# A minibinder for the DUF306 domain-containing protein from Terasakiella

Target sequence: MKFRFSFLVGACFTLIACDGPTAAENQTVNPWVKAAQNGVEFRGIGNEPPWIVELSAGKMVLLTGYDKNRTEQPYVVNGLSYYTQDYTITKGLGPCHDSMSGEEFKFSVTIQSEHETLKGCGRDLR

Starting design: QLSREELRRRAGKISNYASLKELKELVREVKKKGPQSKEGRELFKKYSFTAIQRAFDEVEEEEAQQ

Co-folded model of the target and the binder:
């Protein structure tokens, strides 16, 4: 009778508890997905001129000038309108089709300030 | 008989109500004229966004009951 002790060598790979590097390595940057992961609740875009607005809990971020100008201001919400010290963001009834991609969005977006009115499309992210 | 502490607390509540009345008047004007109006600039200069948001909610509630 042979002594057979097939001891489990299972310890060699027990640390496969993969952490988040796989998620961090997902470099395919879908800006809508990235915004949602960062807590953005609404994102709007426009093309003439290009602009991006992102609304998080109580905070507006507006990118203009081909992303060279970043404005960050708190907002209050009233229905479909969002007021900051310098801007009114209004979500309008859709559907809205982005003028460059043709992609359909639930909302039209108008951003008004003392200097200009920006128009485009947007959608809720949560 | 009211204590001194209770009298101070009630005075603070009265001051808060007067400030809330002013705030809600500005909010009503902003709803009509927009936030880039004189009233809008005063609103965002004088009051916190938490207070402004609460005032918007209260004005909306009051109007919904008309």
């Amino acid at each position: 009778m042979k002594f057979r002790f097939s001891f489990l060598v299972g310890a060699c790979f027990t640390l496969i508890a993969c952490d988040g590097p796989t998620a961090a390595e997902n470099q395919t940057v879908n800006p809508w997905v990235k915004a949602a992961q960062n807590g953005v609740e609404f994102r709007g875009i426009g093309n003439e001129p290009p602009w991006i607005v992102e609304l998080s809990a109580g905070k507006m971020v507006l990118l203009t000038g081909y992303d060279k100008n970043r404005t960050e201001q708190p907002y209050v919400v009233n229905g479909l309108s969002y007021y900051t010290q310098d801007y009114t963001i209004t979500k309008g009834l859709g559907p809205c089709h982005d003028s460059m991609s043709g992609e359909e969005f639930k909302f039209s977006v108008t951003i008004q300030s003392e200097h200009e009115t920006l128009k485009g499309c947007g959608r809720d992210l949560r | 008989q009211l204590s001194r502490e209770e009298l101070r607390r009630r005075a603070g509540k009265i001051s808060n109500y007067a400030s809330l009345k002013e705030l809600k008047e500005l909010v009503r004007e902003v709803k009509k004229k927009g936030p880039q109006s004189k009233e809008g600039r005063e609103l965002f200069k004088k009051y916190s966004f938490t207070a402004i948001q609460r005032a918007f909610d209260e004005v909306e509630e009051e109007e919904a009951q008309q």

All structures and binding outcomes here were predicted by computation, and none was measured.

## Round 1

The P35N/Q53F variant was predicted to bind worse than the starting design, the first parent. The binder's loop residue Pro35 had packed on target Tyr83 and Thr88, while Gln53, in helix 3, lay against target Val76 and Val77 and hydrogen-bonded to the Val77 backbone. Phenylalanine cannot make that bond, but the variant had no reliable pose to inspect.

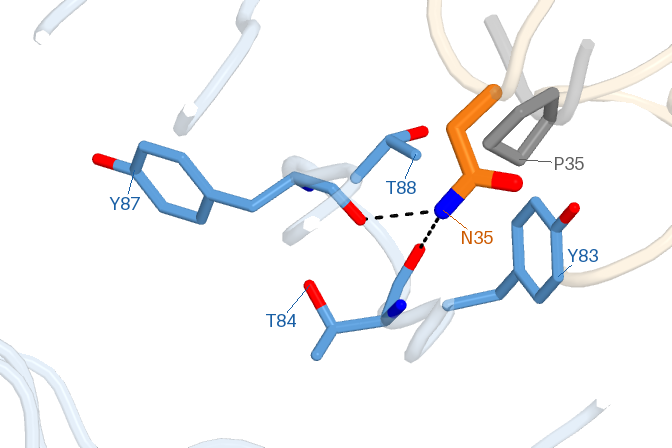
P35N near target Tyr83, Thr84, Tyr87 and Thr88, with the old side chain gray, the new one orange and target residues blue. In every panel, a dashed line is a polar contact in that particular model; the description keeps to bonds found in a majority of the models.

## Round 2

Predicted affinity after F49V/E60Q stood about level with the parent's, and the parent was retained. In helix 3, Phe49 had covered target Pro74, Tyr75 and Val76, whereas the smaller valine reached only Pro74. Residue 60 merely grazed target Asn78 either way. The lost packing apparently cost little here.

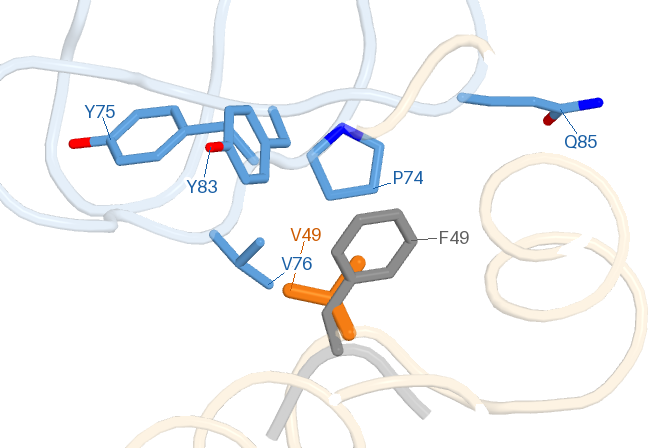
F49V beside target Pro74, Tyr75 and Val76.

## Round 3

K31P/F56W compromised the computed affinity, and the binder could not be placed with confidence. Lys31, in helix 1, had only brushed target Asn78, but proline tends to disrupt a helix. Phe56, in helix 3, had rested on target Val76, Asn78 and Tyr83, where tryptophan may have been too bulky. Either could have been responsible.

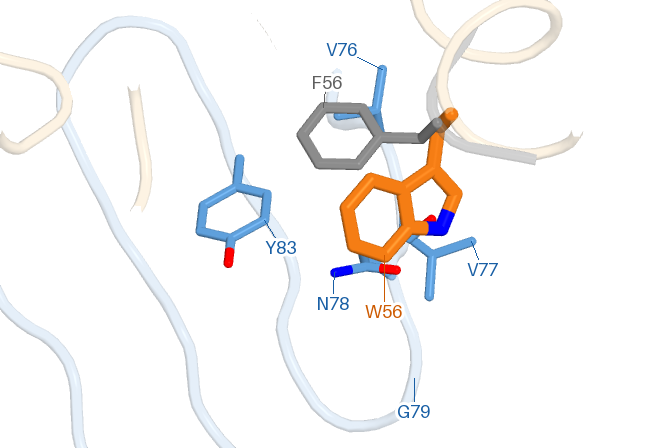
F56W laid onto the parent's pose, near target Val76, Asn78 and Tyr83.

## Round 4

With P35Q/E60I, the binder was expected to hold the target less well. Glutamine replaced the compact proline ring against target Tyr83 and Thr88 with a flexible chain, and isoleucine removed a charge at the fringe, near target Asn78. No dependable pose emerged to distinguish their effects.

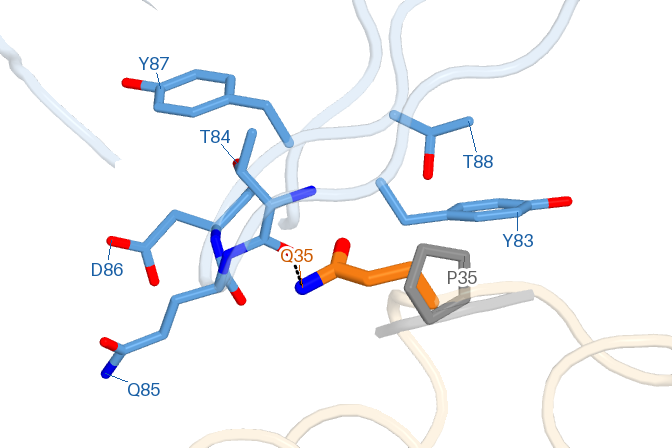
P35Q beside target residues Tyr83 through Thr88.

## Round 5

Modelled affinity after F44L/F49L fell below the parent's. Phe44, in helix 2, had packed on target Val76, Tyr83, Thr84 and Gln85, and Phe49 on Pro74 through Val76. The new pose was uncertain, but since round 2 had tolerated a smaller residue 49, I suspected the loss of the ring at 44.

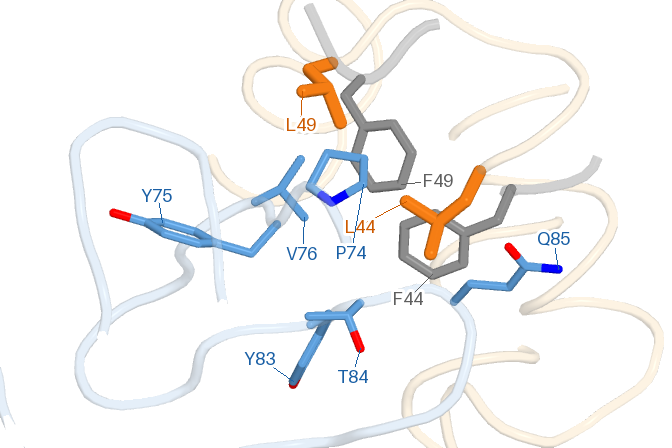
F44L/F49L with target Pro74 through Val76 and Tyr83 through Gln85.

## Round 6

K31A/P35T greatly improved the predicted affinity, and this variant became the parent. Where proline had simply packed on target Tyr83 and Thr88, Thr35 nestled against Gln85, Asp86 and Tyr87. It hydrogen-bonded to the backbones of target Thr84 and Tyr87, and to Thr88 through both its side chain and its main chain. Threonine brings a hydroxyl and a backbone NH, both absent from proline, which suits a loop with exposed peptide groups.

Ala31 only skimmed target Asn78 and Tyr83, and the binder's Val30 gained packing on Tyr83. The new bonds made Thr35 the likelier contributor, though the substitutions were not separated.

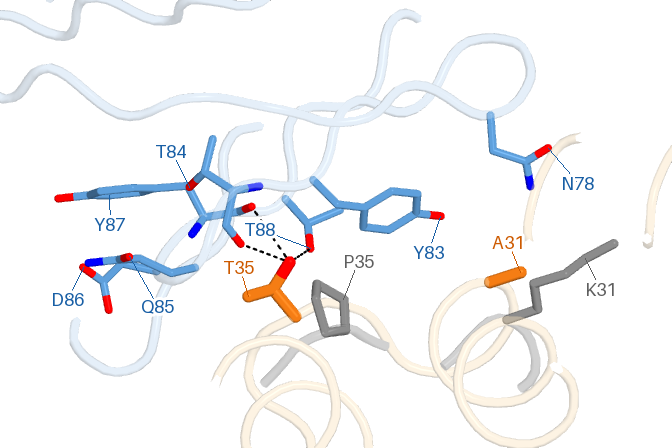
K31A/P35T with target Asn78 and Tyr83 through Thr88.

## Round 7

The F44A/F49V variant was predicted to bind far worse and had no trustworthy pose. In the new parent, Phe44 covered target Tyr83, Thr84 and Gln85, and Phe49 covered Pro74 through Val76. Trimming both rings presumably removed too much buried surface. Valine at 49 had been tolerated in an earlier parent, again casting suspicion on position 44.

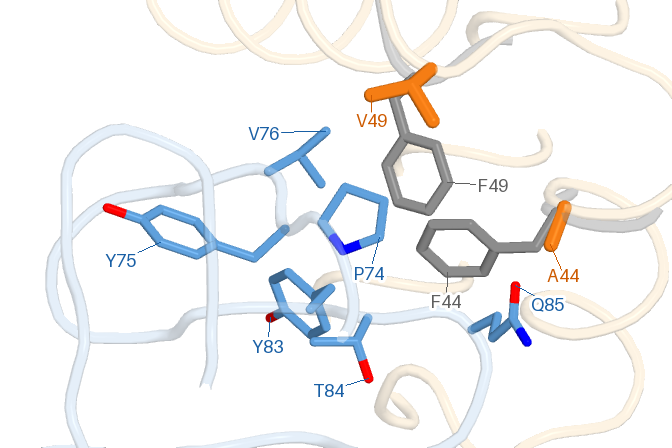
F44A/F49V laid onto the parent's pose, near target Pro74 through Val76 and Tyr83 through Gln85.

## Round 8

Computed affinity after T35F/F44L lay far below the parent's, with the placement unresolved. Phenylalanine at 35 had no hydroxyl for the bonds around target Thr84, Tyr87 and Thr88, and leucine at 44 offered no flat face to Tyr83 through Gln85. Both probably hurt.

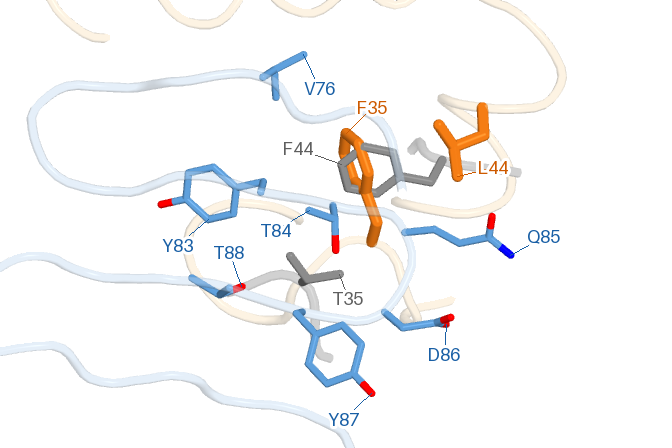
T35F/F44L beside target Val76 and Tyr83 through Thr88.

## Round 9

Q36T improved the modelled affinity and was carried forward. Gln36, in the binder's loop, had bonded to the target Asp86 backbone in the starting design, but by now packed on Ser113 and Glu114. Threonine touched those same two residues, so the contacts did not explain the gain. Its short, branched side chain may have steadied the loop.

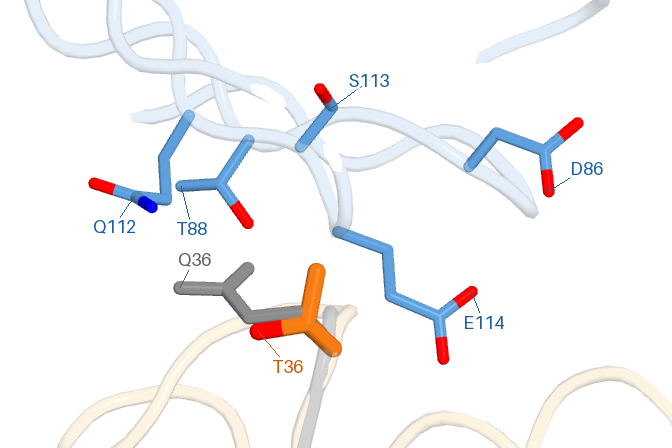
Q36T near target Asp86, Ser113 and Glu114.

## Round 10

With T35I/F44K, predicted binding was much weaker, and no convincing pose was found. Isoleucine kept threonine's branching but lacked its hydroxyl for bonding to the target loop. Lysine put a flexible, charged chain where Phe44 had covered target Tyr83 through Gln85. Neither could be blamed alone.

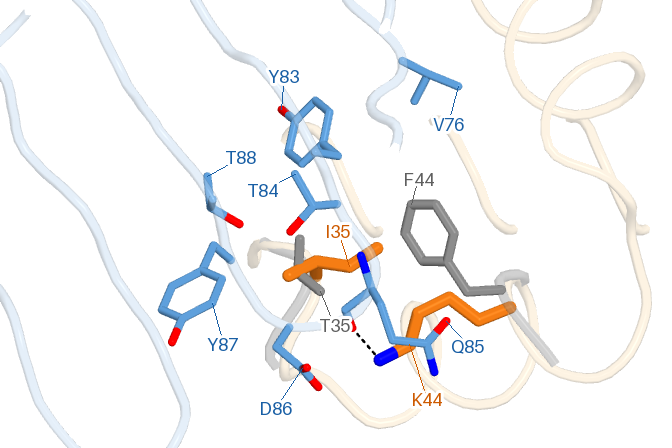
T35I/F44K with target Val76 and Tyr83 through Thr88.

## Round 11

Expected affinity after F49Y/Q53Y stood far below the parent's. Tyr49 kept the packing on target Pro74 through Val76 and added hydrogen bonds to the Pro74 and Gln85 backbones. Tyr53 still touched target Val76 but lost glutamine's bond to the Val77 backbone. I inferred that this loss outweighed the additions.

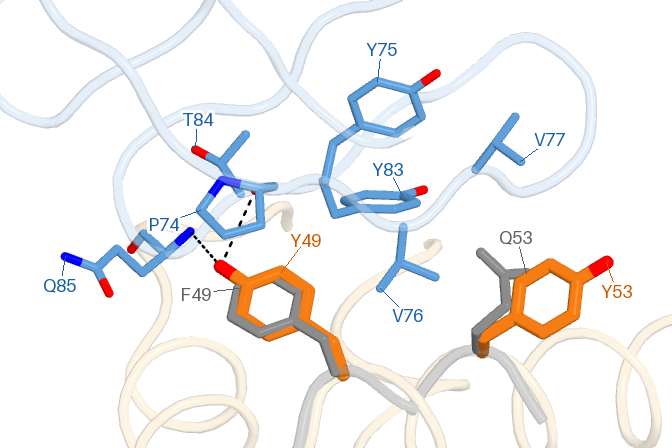
F49Y/Q53Y near target Pro74 through Val77 and Gln85.

## Round 12

F49K/Q53R severely compromised the computed affinity and left the pose in doubt. Two long, positive side chains replaced the ring on target Pro74 through Val76 and the amide bonded to the Val77 backbone. Burying charge against this largely nonpolar stretch was probably costly.

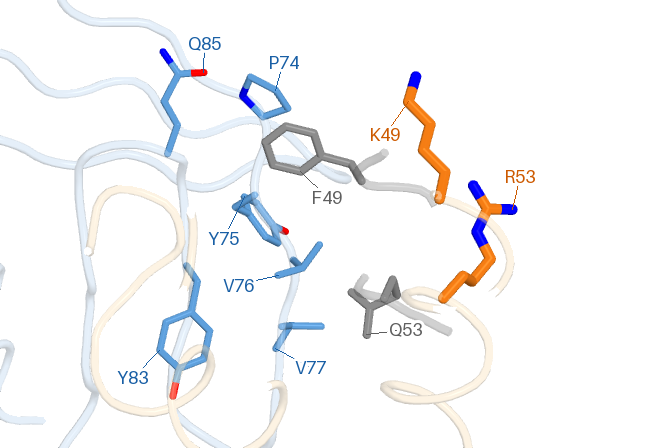
F49K/Q53R laid onto the parent's pose, beside target Pro74 through Val77.

## Round 13

The T35M/F44N variant was predicted to bind far more weakly, with no credible placement. Methionine could not reproduce the hydroxyl's bonds to the target loop, and asparagine was smaller and more polar than the ring that had lain on target Tyr83 through Gln85. Again, two central contacts had changed together.

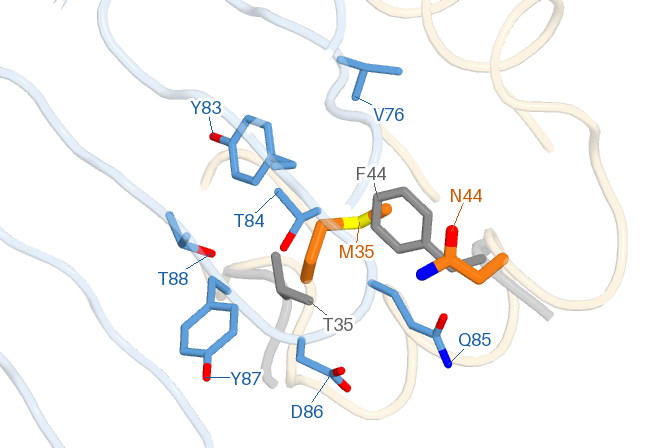
T35M/F44N near target Val76 and Tyr83 through Thr88.

## Round 14

Modelled affinity after A31G/F44Y dropped far below the parent's, and the pose was unreliable. Ala31 had made only glancing contact with target Asn78 and Tyr83, but glycine may have loosened helix 1. Tyrosine kept the ring at 44, although its hydroxyl may not have fitted against target Tyr83 through Gln85. The cause remained open.

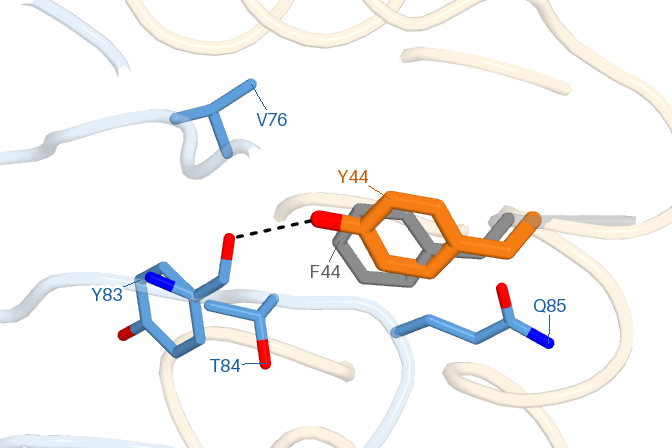
F44Y beside target Val76, Tyr83, Thr84 and Gln85.

## Round 15

E25R/F49Y improved the predicted affinity, and both substitutions passed into the new parent. Residue 25, in helix 1, made no consistent target contact before or after. Tyr49 preserved the ring packing on target Pro74 through Val76 and added a hydrogen bond to the Gln85 backbone.

That bond was a plausible source of the gain, although an indirect effect of Arg25 could not be excluded. The result also pointed to Q53Y as the liability in round 11.

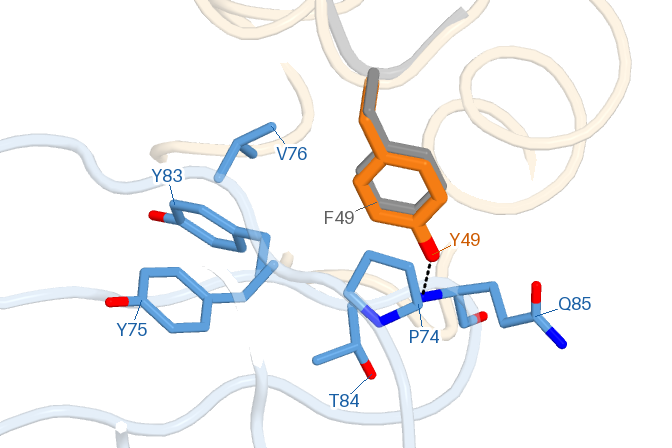
F49Y with target Pro74, Tyr75, Val76 and Gln85.

## Round 16

With A31V/T36D, the binder was expected to bind less well. Val31 grazed target Asn78 and Tyr83 as alanine had, and Asp36 still packed on Ser113 and Glu114, so the contacts gave no explanation. Aspartate may have been repelled by target Glu114, or valine may have suited helix 1 less well.

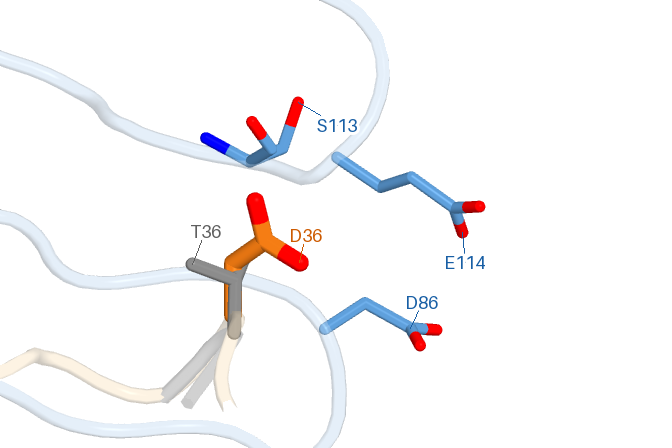
T36D near target Asp86, Ser113 and Glu114.

## Round 17

Computed affinity after T35N stood far below the parent's. Asn35 still hydrogen-bonded to target Thr84, Tyr87 and Thr88, even adding a bond to the Thr88 backbone. However, it packed on Tyr83 and Tyr87 and gave up threonine's contact with Gln85 and Asp86. Hydrogen bonding alone was apparently insufficient, and threonine's compact fit seemed to matter too.

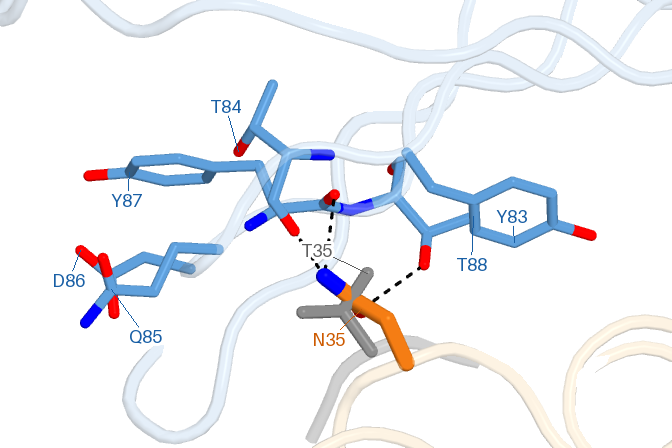
T35N beside target residues Tyr83 through Thr88.

## Round 18

F56A sharply reduced the predicted affinity. The phenyl ring had packed across target Val76, Asn78 and Tyr83, whereas alanine scarcely reached Val76, Val77 and Asn78 and lost Tyr83 altogether. This lone substitution suggested that the ring was a major hydrophobic anchor on the target's strands.

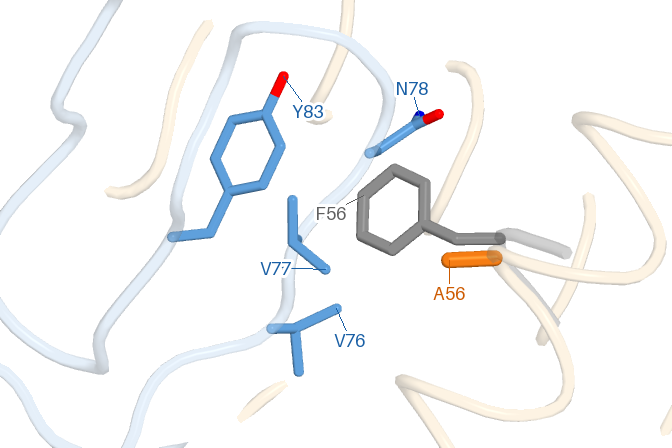
F56A with target Val76, Val77, Asn78 and Tyr83.

## Round 19

The Q53M variant was predicted to bind far worse. Methionine, similar in length to glutamine, kept the packing on target Val76 but lost the hydrogen bond to the Val77 backbone. The binder's Tyr49 gained a bond to the target Pro74 backbone, which did not compensate. As in round 11, the amide's bond to the strand appeared to be the missing piece.

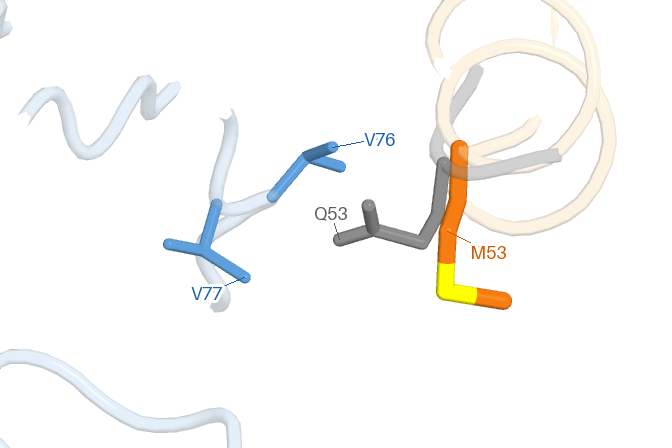
Q53M beside target Val76 and Val77.

## The final design

The best design was the round 15 variant, carrying E25R/K31A/P35T/Q36T/F49Y. It had a confidently modelled interface and was predicted to bind far better than the starting design.

Final sequence: QLSREELRRRAGKISNYASLKELKRLVREVAKKGTTSKEGRELFKKYSYTAIQRAFDEVEEEEAQQ

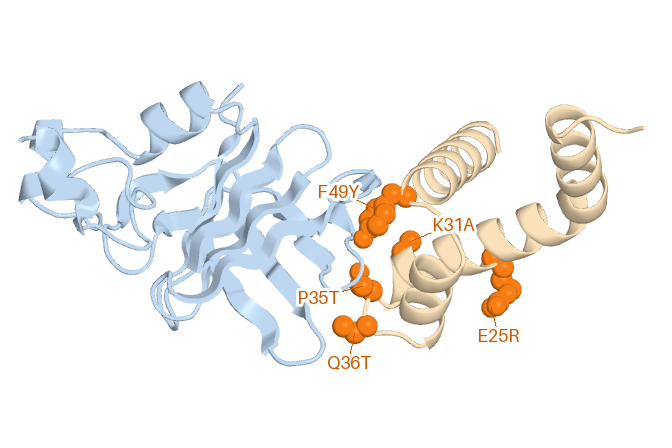
The whole final complex, with the target pale blue, the binder pale orange and side chains differing from the start as orange spheres.

## What this target wants

The predictions favored aromatic packing supported by well-placed hydrogen bonds to the target's backbone. The clearest preferences were for binder Thr35, small and polar, in the target loop from Thr84 to Thr88; Gln53, with its amide on the Val77 backbone; and Phe56, lying across Val76, Asn78 and Tyr83. A single substitution at each caused a large predicted loss.

Phenylalanine also seemed best at binder position 44, against target Tyr83 through Gln85, though it was never replaced alone. Position 49 was more forgiving, with tyrosine favored for covering target Pro74 through Val76 while bonding to Gln85. Threonine was preferred at 36, beside target Ser113 and Glu114, and binder Val30 and Ile52 added packing on target Tyr83 and Val76, respectively.

The predictions argued against larger residues at 35, losing the amide at 53 and shrinking the ring at 56. More tentatively, since these came in pairs, they disfavored charge at 44, 49 or 53, an acid at 36, and proline or glycine at 31 in helix 1.